Researcher: A tyrosine sits second from the end of our target, tRNA (guanine-N(1)-)-methyltransferase from Ehrlichia ruminantium.

The target sequence is: MVFNVNILTIFPEMFPGTLGYSVIGKALNKGIWNLNVIDIRSFATDKHKTVDDKPYGGGPGMIMKADVIGSAIDNVLSTNKETKLIYMSPSGVKLNQDISGQLAHFSNITILCGRFEGIDRRVLDFYDFYEISIGDYILSGGEVASMVLIETCVRLIPGVVSNVDSIRDESFTASYGLEYSQYTRPANWRGLEVPSVLVSGNHKKINLWKTQQSYRITKQRRPELTNTADGDIYE

The starting minibinder, 67 residues long, is: SPALDVVEPFERNGRGRFLSVVRDDDSVYLLFQRRDDNGRELADDARDVVVIDARTGRFLFVVRFRN

Predicted structure:
Amino acid sequence: MVFNVNILTIFPEMFPGTLGYSVIGKALNKGIWNLNVIDIRSFATDKHKTVDDKPYGGGPGMIMKADVIGSAIDNVLSTNKETKLIYMSPSGVKLNQDISGQLAHFSNITILCGRFEGIDRRVLDFYDFYEISIGDYILSGGEVASMVLIETCVRLIPGVVSNVDSIRDESFTASYGLEYSQYTRPANWRGLEVPSVLVSGNHKKINLWKTQQSYRITKQRRPELTNTADGDIYE
Amino acid sequence: SPALDVVEPFERNGRGRFLSVVRDDDSVYLLFQRRDDNGRELADDARDVVVIDARTGRFLFVVRFRN
Repeated sequence: MVFNVNILTIFPEMFPGTLGYSVIGKALNKGIWNLNVIDIRSFATDKHKTVDDKPYGGGPGMIMKADVIGSAIDNVLSTNKETKLIYMSPSGVKLNQDISGQLAHFSNITILCGRFEGIDRRVLDFYDFYEISIGDYILSGGEVASMVLIETCVRLIPGVVSNVDSIRDESFTASYGLEYSQYTRPANWRGLEVPSVLVSGNHKKINLWKTQQSYRITKQRRPELTNTADGDIYE
Repeated sequence: SPALDVVEPFERNGRGRFLSVVRDDDSVYLLFQRRDDNGRELADDARDVVVIDARTGRFLFVVRFRN
């Protein structure tokens, strides 16, 4: 299965952006996944290719017009009838590894990147949009957020992460646990030594130490991730 | 101890063969040798370490080490 991504944006020149580099970019060049960037302005009907207007009821700034955006969406749907429609919004469901996994199962997704103060709500209501947030902060537009989403999905496709990465012997915790502290050579750096257990060759003690570190960090920084990593033993 | 009463359910629930237990003040760490869905043991370094509350025996956390 090939993973196909359509982007609806008024800044097509921002793409592939970060998606053009490293393992994600190599996968794009090999056709493991595809990127189709659609310029929303090309669906505007007026001389100046207007995509925004003042909101009804007043308020600051401009919002994206439903007729222009709707035309762009209809064009995508005409050739991608089963595409999963996504809108990047700080109001959306917060992206996590589980959501990325679900989305990576679609053969075709379409991401609407907002600009200005947002989009006419009727667009999201009329189509079956899945709204996704990458965090509780404001960006100038949805394009950067879409790159985050795409990267998290593409990394899950077989063959994107190199065979060298598969040699890594460490995977930890269920979906959301934080990683244990990691060290590499040199053993002493500026008087700071690698924990001696990690150079001991005792794999049971190493596993224990890694678990203690992961649990302590997770408990301290993300306590909500404890008790959710695995099935309950009290059946 | 309540912590050790939970070893058999974890083996039944697919954690694999129990290897050892370590305790600190607050937590008990149960080490398992992982098995696949057919009951075959995975590589020697494919382990789960389950963290449970030392006082209550409740599941707190798990770290899964892949092969």

Modeller: Every structure and outcome here is computed, and none rests on a binding measurement.

Researcher: Round one makes binder edits F10Y in helix 1 and V63M in strand 4. What do the old residues touch?

Modeller: The start has no reliable placement on the target, so its contacts are unknown. The variant ranks just as poorly and is equally hard to place.

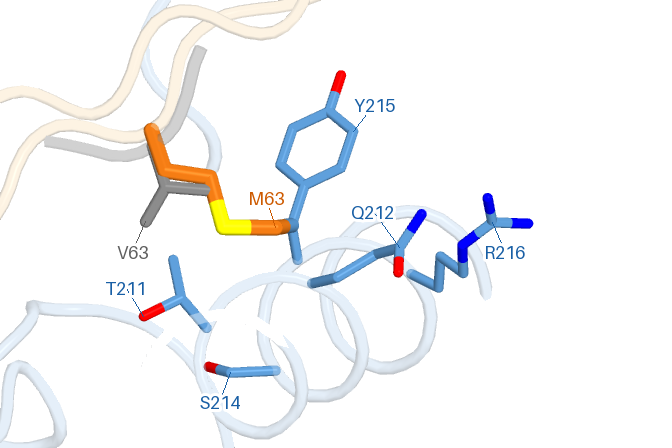
V63M near target T211, S214 and Y215, with the old binder overlaid on the new pose, the old side chain gray, the new orange and target residues blue. In every panel, a dashed line is a polar contact in that particular model; the text follows the consensus of the predictions, so the two can differ.

Researcher: What about V49A in strand 3 with L60R in strand 4?

Modeller: The prediction is no better, and it yields no dependable contacts.

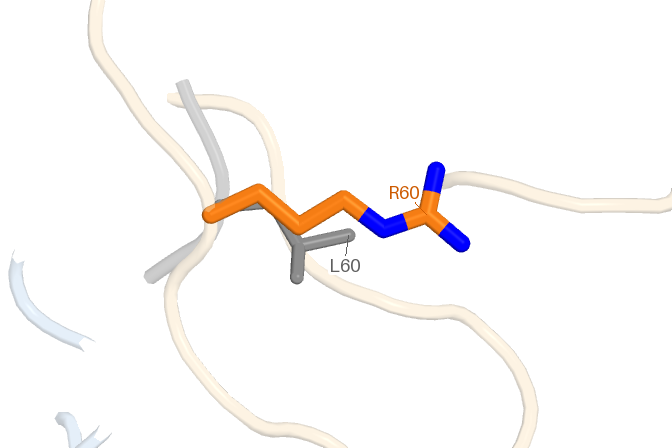
L60R, with the old binder overlaid and no target residue near enough to draw.

Researcher: And V6Q in the helix with F61T in strand 4?

Modeller: That pair is equally poor by the score, with the docking still uncertain.

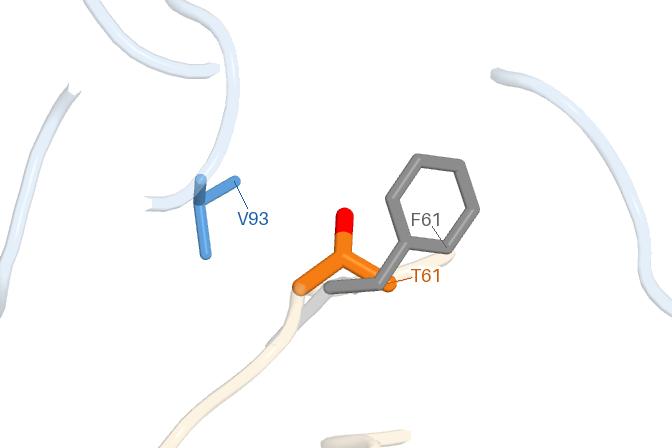
F61T near target V93, with the old binder overlaid.

Researcher: Round four combines R47Y in strand 3 with V63M.

Modeller: It ties with the start, which remains the running best. There is no trustworthy interface to interpret.

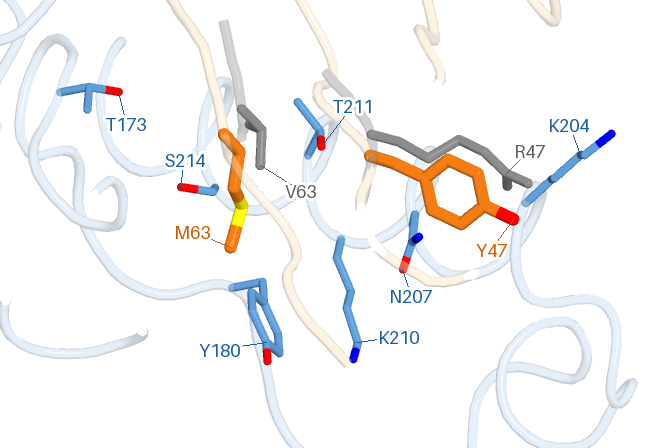
V63M and R47Y, with target Y180, K204, N207 and T211.

Researcher: How do S20D and D24E, both in strand 1, fare?

Modeller: They give a better predicted binder, and both carry forward. The design now docks, with binder E24 hydrogen-bonding to target Q212 and binder D20 grazing target K204. Longer reach and added negative charge may suit this lysine-bearing helix, though neither edit is isolated.

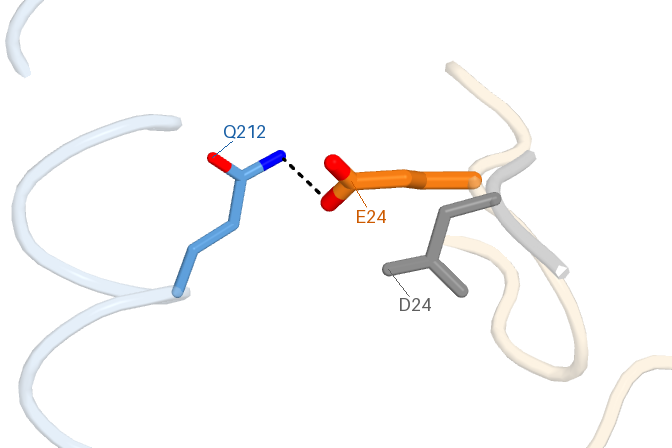
D24E beside target Q212.

Researcher: Next come E24S and, in strand 4, R64T. The glutamate bonds to target Q212, and the arginine rests against target S171.

Modeller: The pair is predicted to weaken binding. The binder shifts, its S24 hydrogen-bonding to target R216 and its T64 pairing backbones with target T173. A lost backbone bond to target N227, and binder D45 approaching the like-charged target E170, may outweigh those gains.

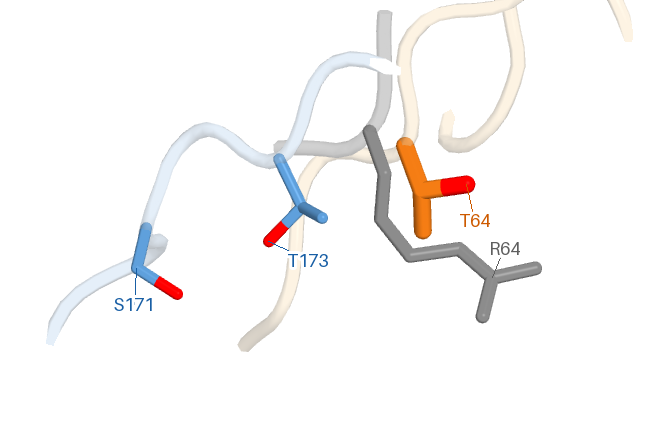
R64T with target S171 and T173.

Researcher: Round seven tries F10Y and, in strand 4, V62A. The phenylalanine lies against target Y234, while the valine only brushes target S175, Y176 and Y234.

Modeller: This is superior by the score and becomes the running best. Binder Y10 has no lasting contact, but A62 forms a backbone hydrogen bond with target S175. In the shifted pose, binder D20 makes a salt bridge to target K204. A smaller side chain plausibly lets the strand approach the target loop.

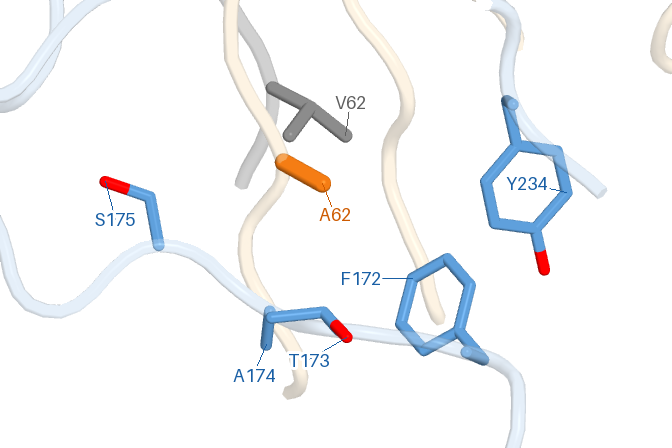
V62A with target F172, S175 and Y234.

Researcher: What of Y10L with R35W in strand 2? Neither old residue touches the target consistently.

Modeller: They are predicted to be harmless, but are not kept. Binder L10 reaches target I233, and W35 stays unengaged. The binder moves and loses salt bridges to target K204 and R216, perhaps cancelling its gains.

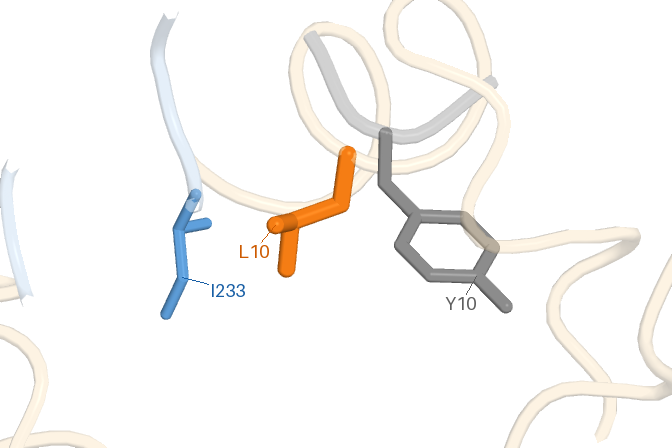
Y10L near target I233, with the old binder overlaid.

Researcher: Round nine makes V6S and, in strand 4, F65L. The valine contacts target Y234, and the phenylalanine target N207 and K210.

Modeller: The result is a far poorer predicted binder that no longer docks reliably. Leucine may fail to replace the ring's broad contact with the target helix, although this round cannot separate the edits.

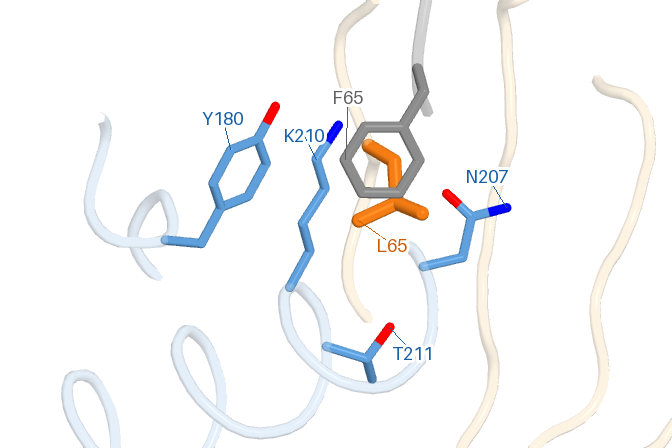
F65L with target Y180, N207, K210 and T211.

Researcher: Then F59L, in a loop, joins V63M. The old residues touch target I233 and Y234, and target T211, respectively.

Modeller: Together they are predicted to strengthen binding, and both enter the running best. Binder L59 meets target A229 and D230, while M63 keeps target T211 and adds Y180. Methionine's reach may help once the binder is docked, since it rescues neither earlier variant carrying it.

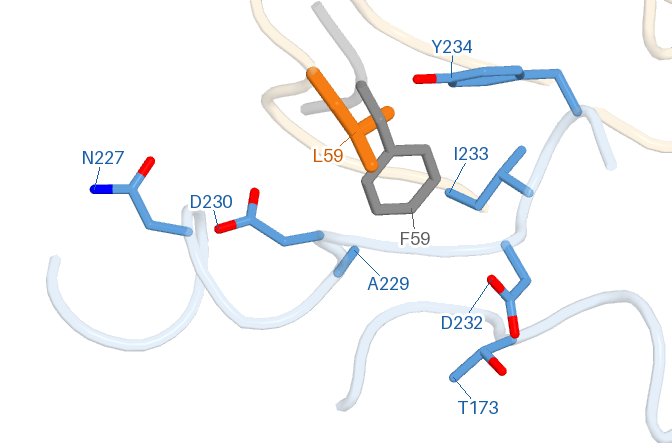
F59L with target A229, D230, I233 and Y234.

Researcher: How about A62I and F65Y? The alanine touches target F172 and bonds to S175, and the phenylalanine lies on target N207 and K210.

Modeller: The pair is inferior by the score. Binder Y65 adds hydrogen bonds to target N207 and T211, while I62 contacts target A174 and I233 but loses the backbone pairing with S175. I suspect the branched side chain crowds the loop.

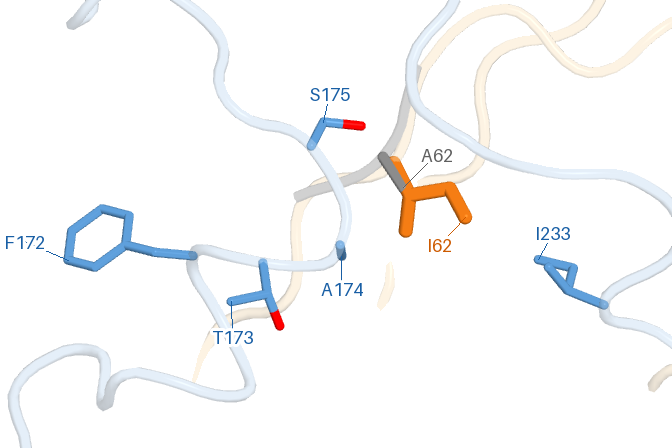
A62I with target F172, A174, S175 and I233.

Researcher: Round twelve pairs Y10L with the loop edit R15N. The tyrosine skims target I233, and the arginine hydrogen-bonds to the target backbone at S171, D232 and I233.

Modeller: That is predicted to be harmful. The pose changes and binder L10 meets target I233, but N15 holds nothing steadily. Asparagine is probably too short to bridge those target segments, especially as Y10L is tolerated in round eight.

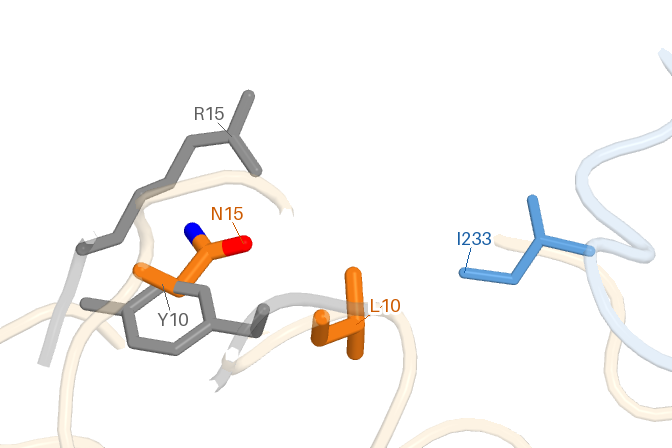
R15N and Y10L near target I233, with the old binder overlaid.

Researcher: And R58T with L60H? The loop arginine lightly touches target N227, and the leucine leans on target Y215.

Modeller: They make a poorer predicted binder. Binder T58 is disengaged, while H60 stays on target Y215 and adds a hydrogen bond. That bond may not repay the packing strand 3 loses at target F172, K204 and N207.

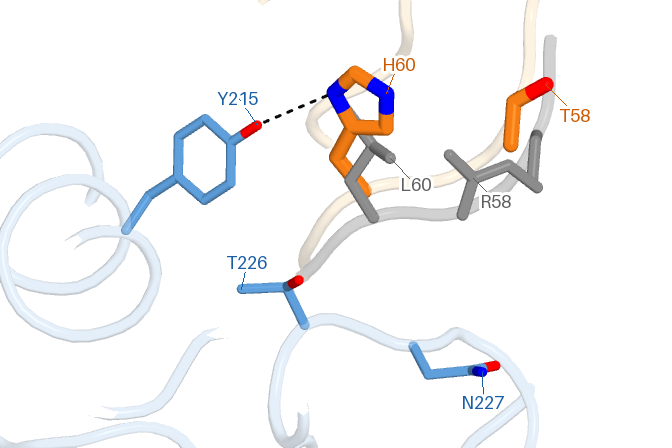
L60H and R58T with target Y215, T226 and N227.

Researcher: Round fourteen brings L31D in strand 2 and F61Y. The leucine contacts target K204, and the phenylalanine nestles among target S175, G177, S214, Y215 and T218.

Modeller: Binding is predicted to weaken greatly, and no dependable placement survives. The added hydroxyl may not fit that enclosed spot, or aspartate may disrupt the strand and its nonpolar packing. Either edit could be responsible.

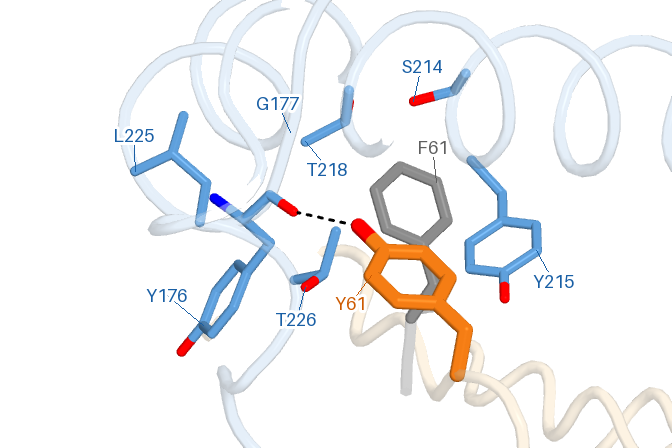
F61Y with target G177, S214, Y215 and T218.

Researcher: What about P9L in the helix and N67F at the binder's end? The proline touches target Y234, and the asparagine just reaches target V164.

Modeller: The score hardly moves, so the running best stands. Binder L9 keeps target Y234, and F67 lies along target I167, R168 and E170. Losing the backbone pairing with target S175 may offset this.

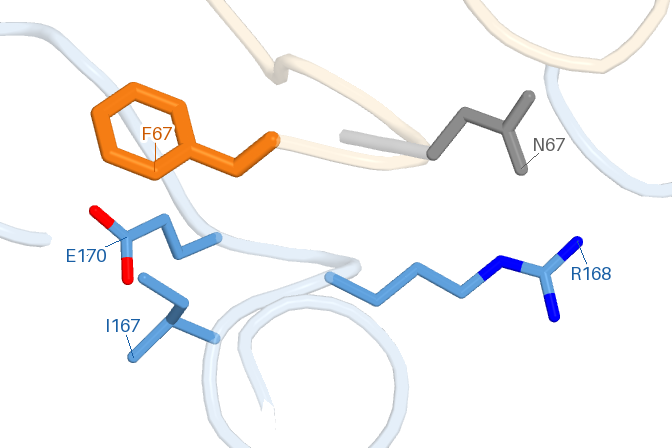
N67F near target I167, R168 and E170, with the old binder overlaid.

Researcher: Next are Y29F in strand 2 and the reversion M63V. The tyrosine covers target L208, T211 and Q212, and the methionine target Y180 and T211.

Modeller: They are predicted to be harmful. The binder shifts, with F29 trading target L208 for Y215 and V63 losing target Y180. This fits a benefit from methionine's length, though the missing hydroxyl could matter too.

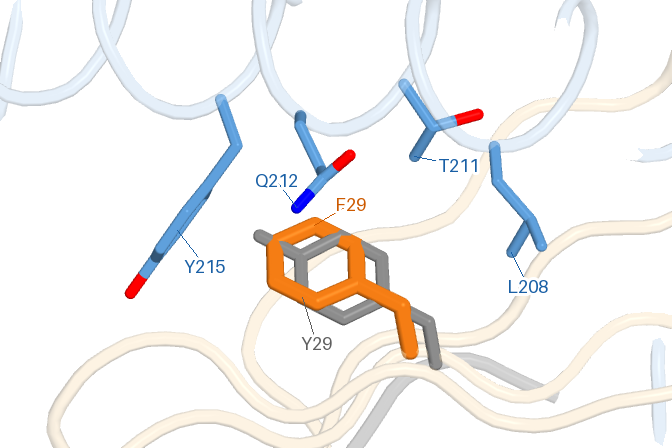
Y29F with target L208, T211, Q212 and Y215.

Researcher: Round seventeen combines V6S with F61L. The valine sits on target Y234, and the phenylalanine between the target's S175 loop and Y215 helix.

Modeller: Predicted binding is about unchanged, and neither is kept. Binder S6 hydrogen-bonds to target Y234, and L61 retains target G177 and Y215, so a smaller nonpolar residue seems adequate. Tolerance of V6S also points toward F65L as the problem in round nine, albeit in another background.

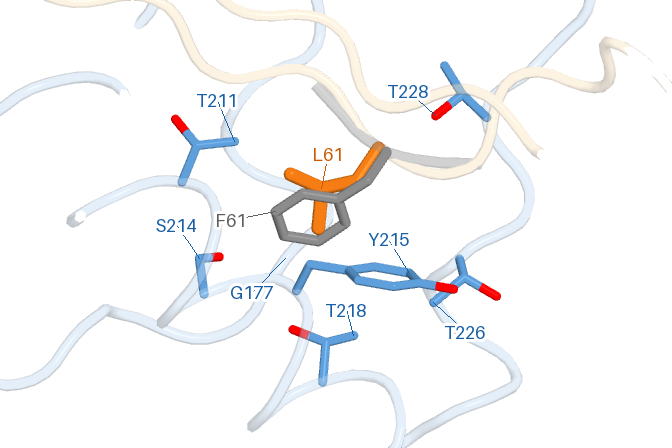
F61L with target G177, S214, Y215 and T218.

Researcher: And S27T in strand 2 with R64K? The serine grazes target Y215, while the arginine lies on target F172 and salt-bridges D169.

Modeller: The pair is predicted to be harmless, without displacing the running best. Binder T27 settles against target Y215. Binder K64 keeps target F172 and swaps the salt bridge for a backbone bond to T173, apparently an even exchange.

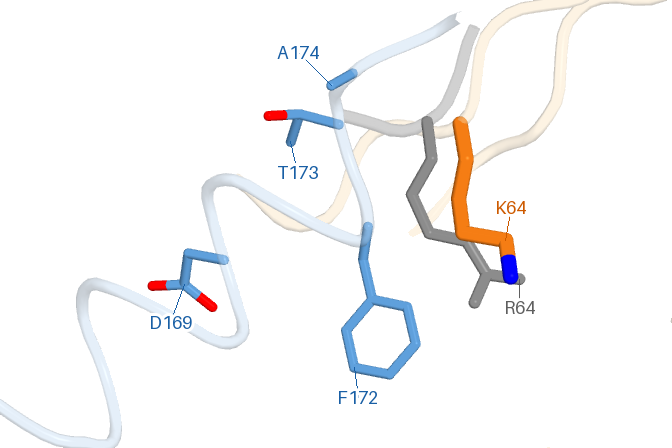
R64K with target D169, F172 and T173.

Researcher: Round nineteen makes L59H and R64W. The leucine contacts target A229 and D230, and the arginine target D169 and F172.

Modeller: It is roughly level by the score and is not kept. In a shifted pose, binder H59 meets target D230 and G231, while W64 touches target F172 and I233 and hydrogen-bonds to Y234. Aromatic packing may compensate for the lost salt bridge.

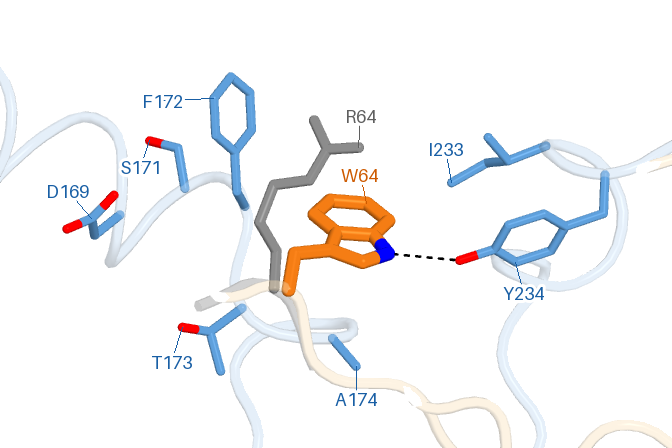
R64W with target D169, F172, I233 and Y234.

Researcher: Which design is best overall?

Modeller: The one from round ten, carrying F10Y, S20D, D24E, F59L, V62A and V63M. It is a far better predicted binder than the start, with moderate confidence in its interface.

Its sequence is: SPALDVVEPYERNGRGRFLDVVREDDSVYLLFQRRDDNGRELADDARDVVVIDARTGRLLFAMRFRN

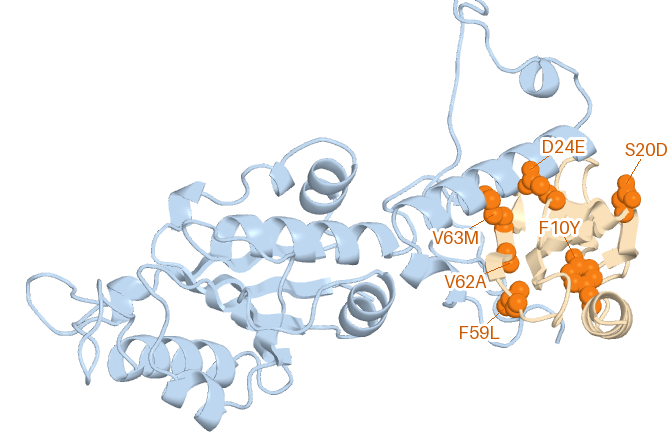
The whole final complex, with the target pale blue, the binder pale orange and side chains that differ from the start as orange spheres.

Researcher: So what does this target want from a binder?

Modeller: The predictions favor an interface built around binder strand 4, though paired edits make each preference an inference. That means leucine at 60 against target Y215, phenylalanine or leucine at 61, a small residue at 62 for backbone pairing with target S175, methionine at 63 reaching target Y180, and phenylalanine at 65 against target N207 and K210. Position 64 accepts arginine, lysine or tryptophan beside target F172.

Around that strand, they favor binder R15 bridging the target loops, acidic D20 and E24 facing target K204 and R216, and binder Y29 and L31 covering the target helix. They suggest avoiding shorter side chains at binder positions 15, 24 and 65, bulk at 62, and added polarity at 31, 60 or 61.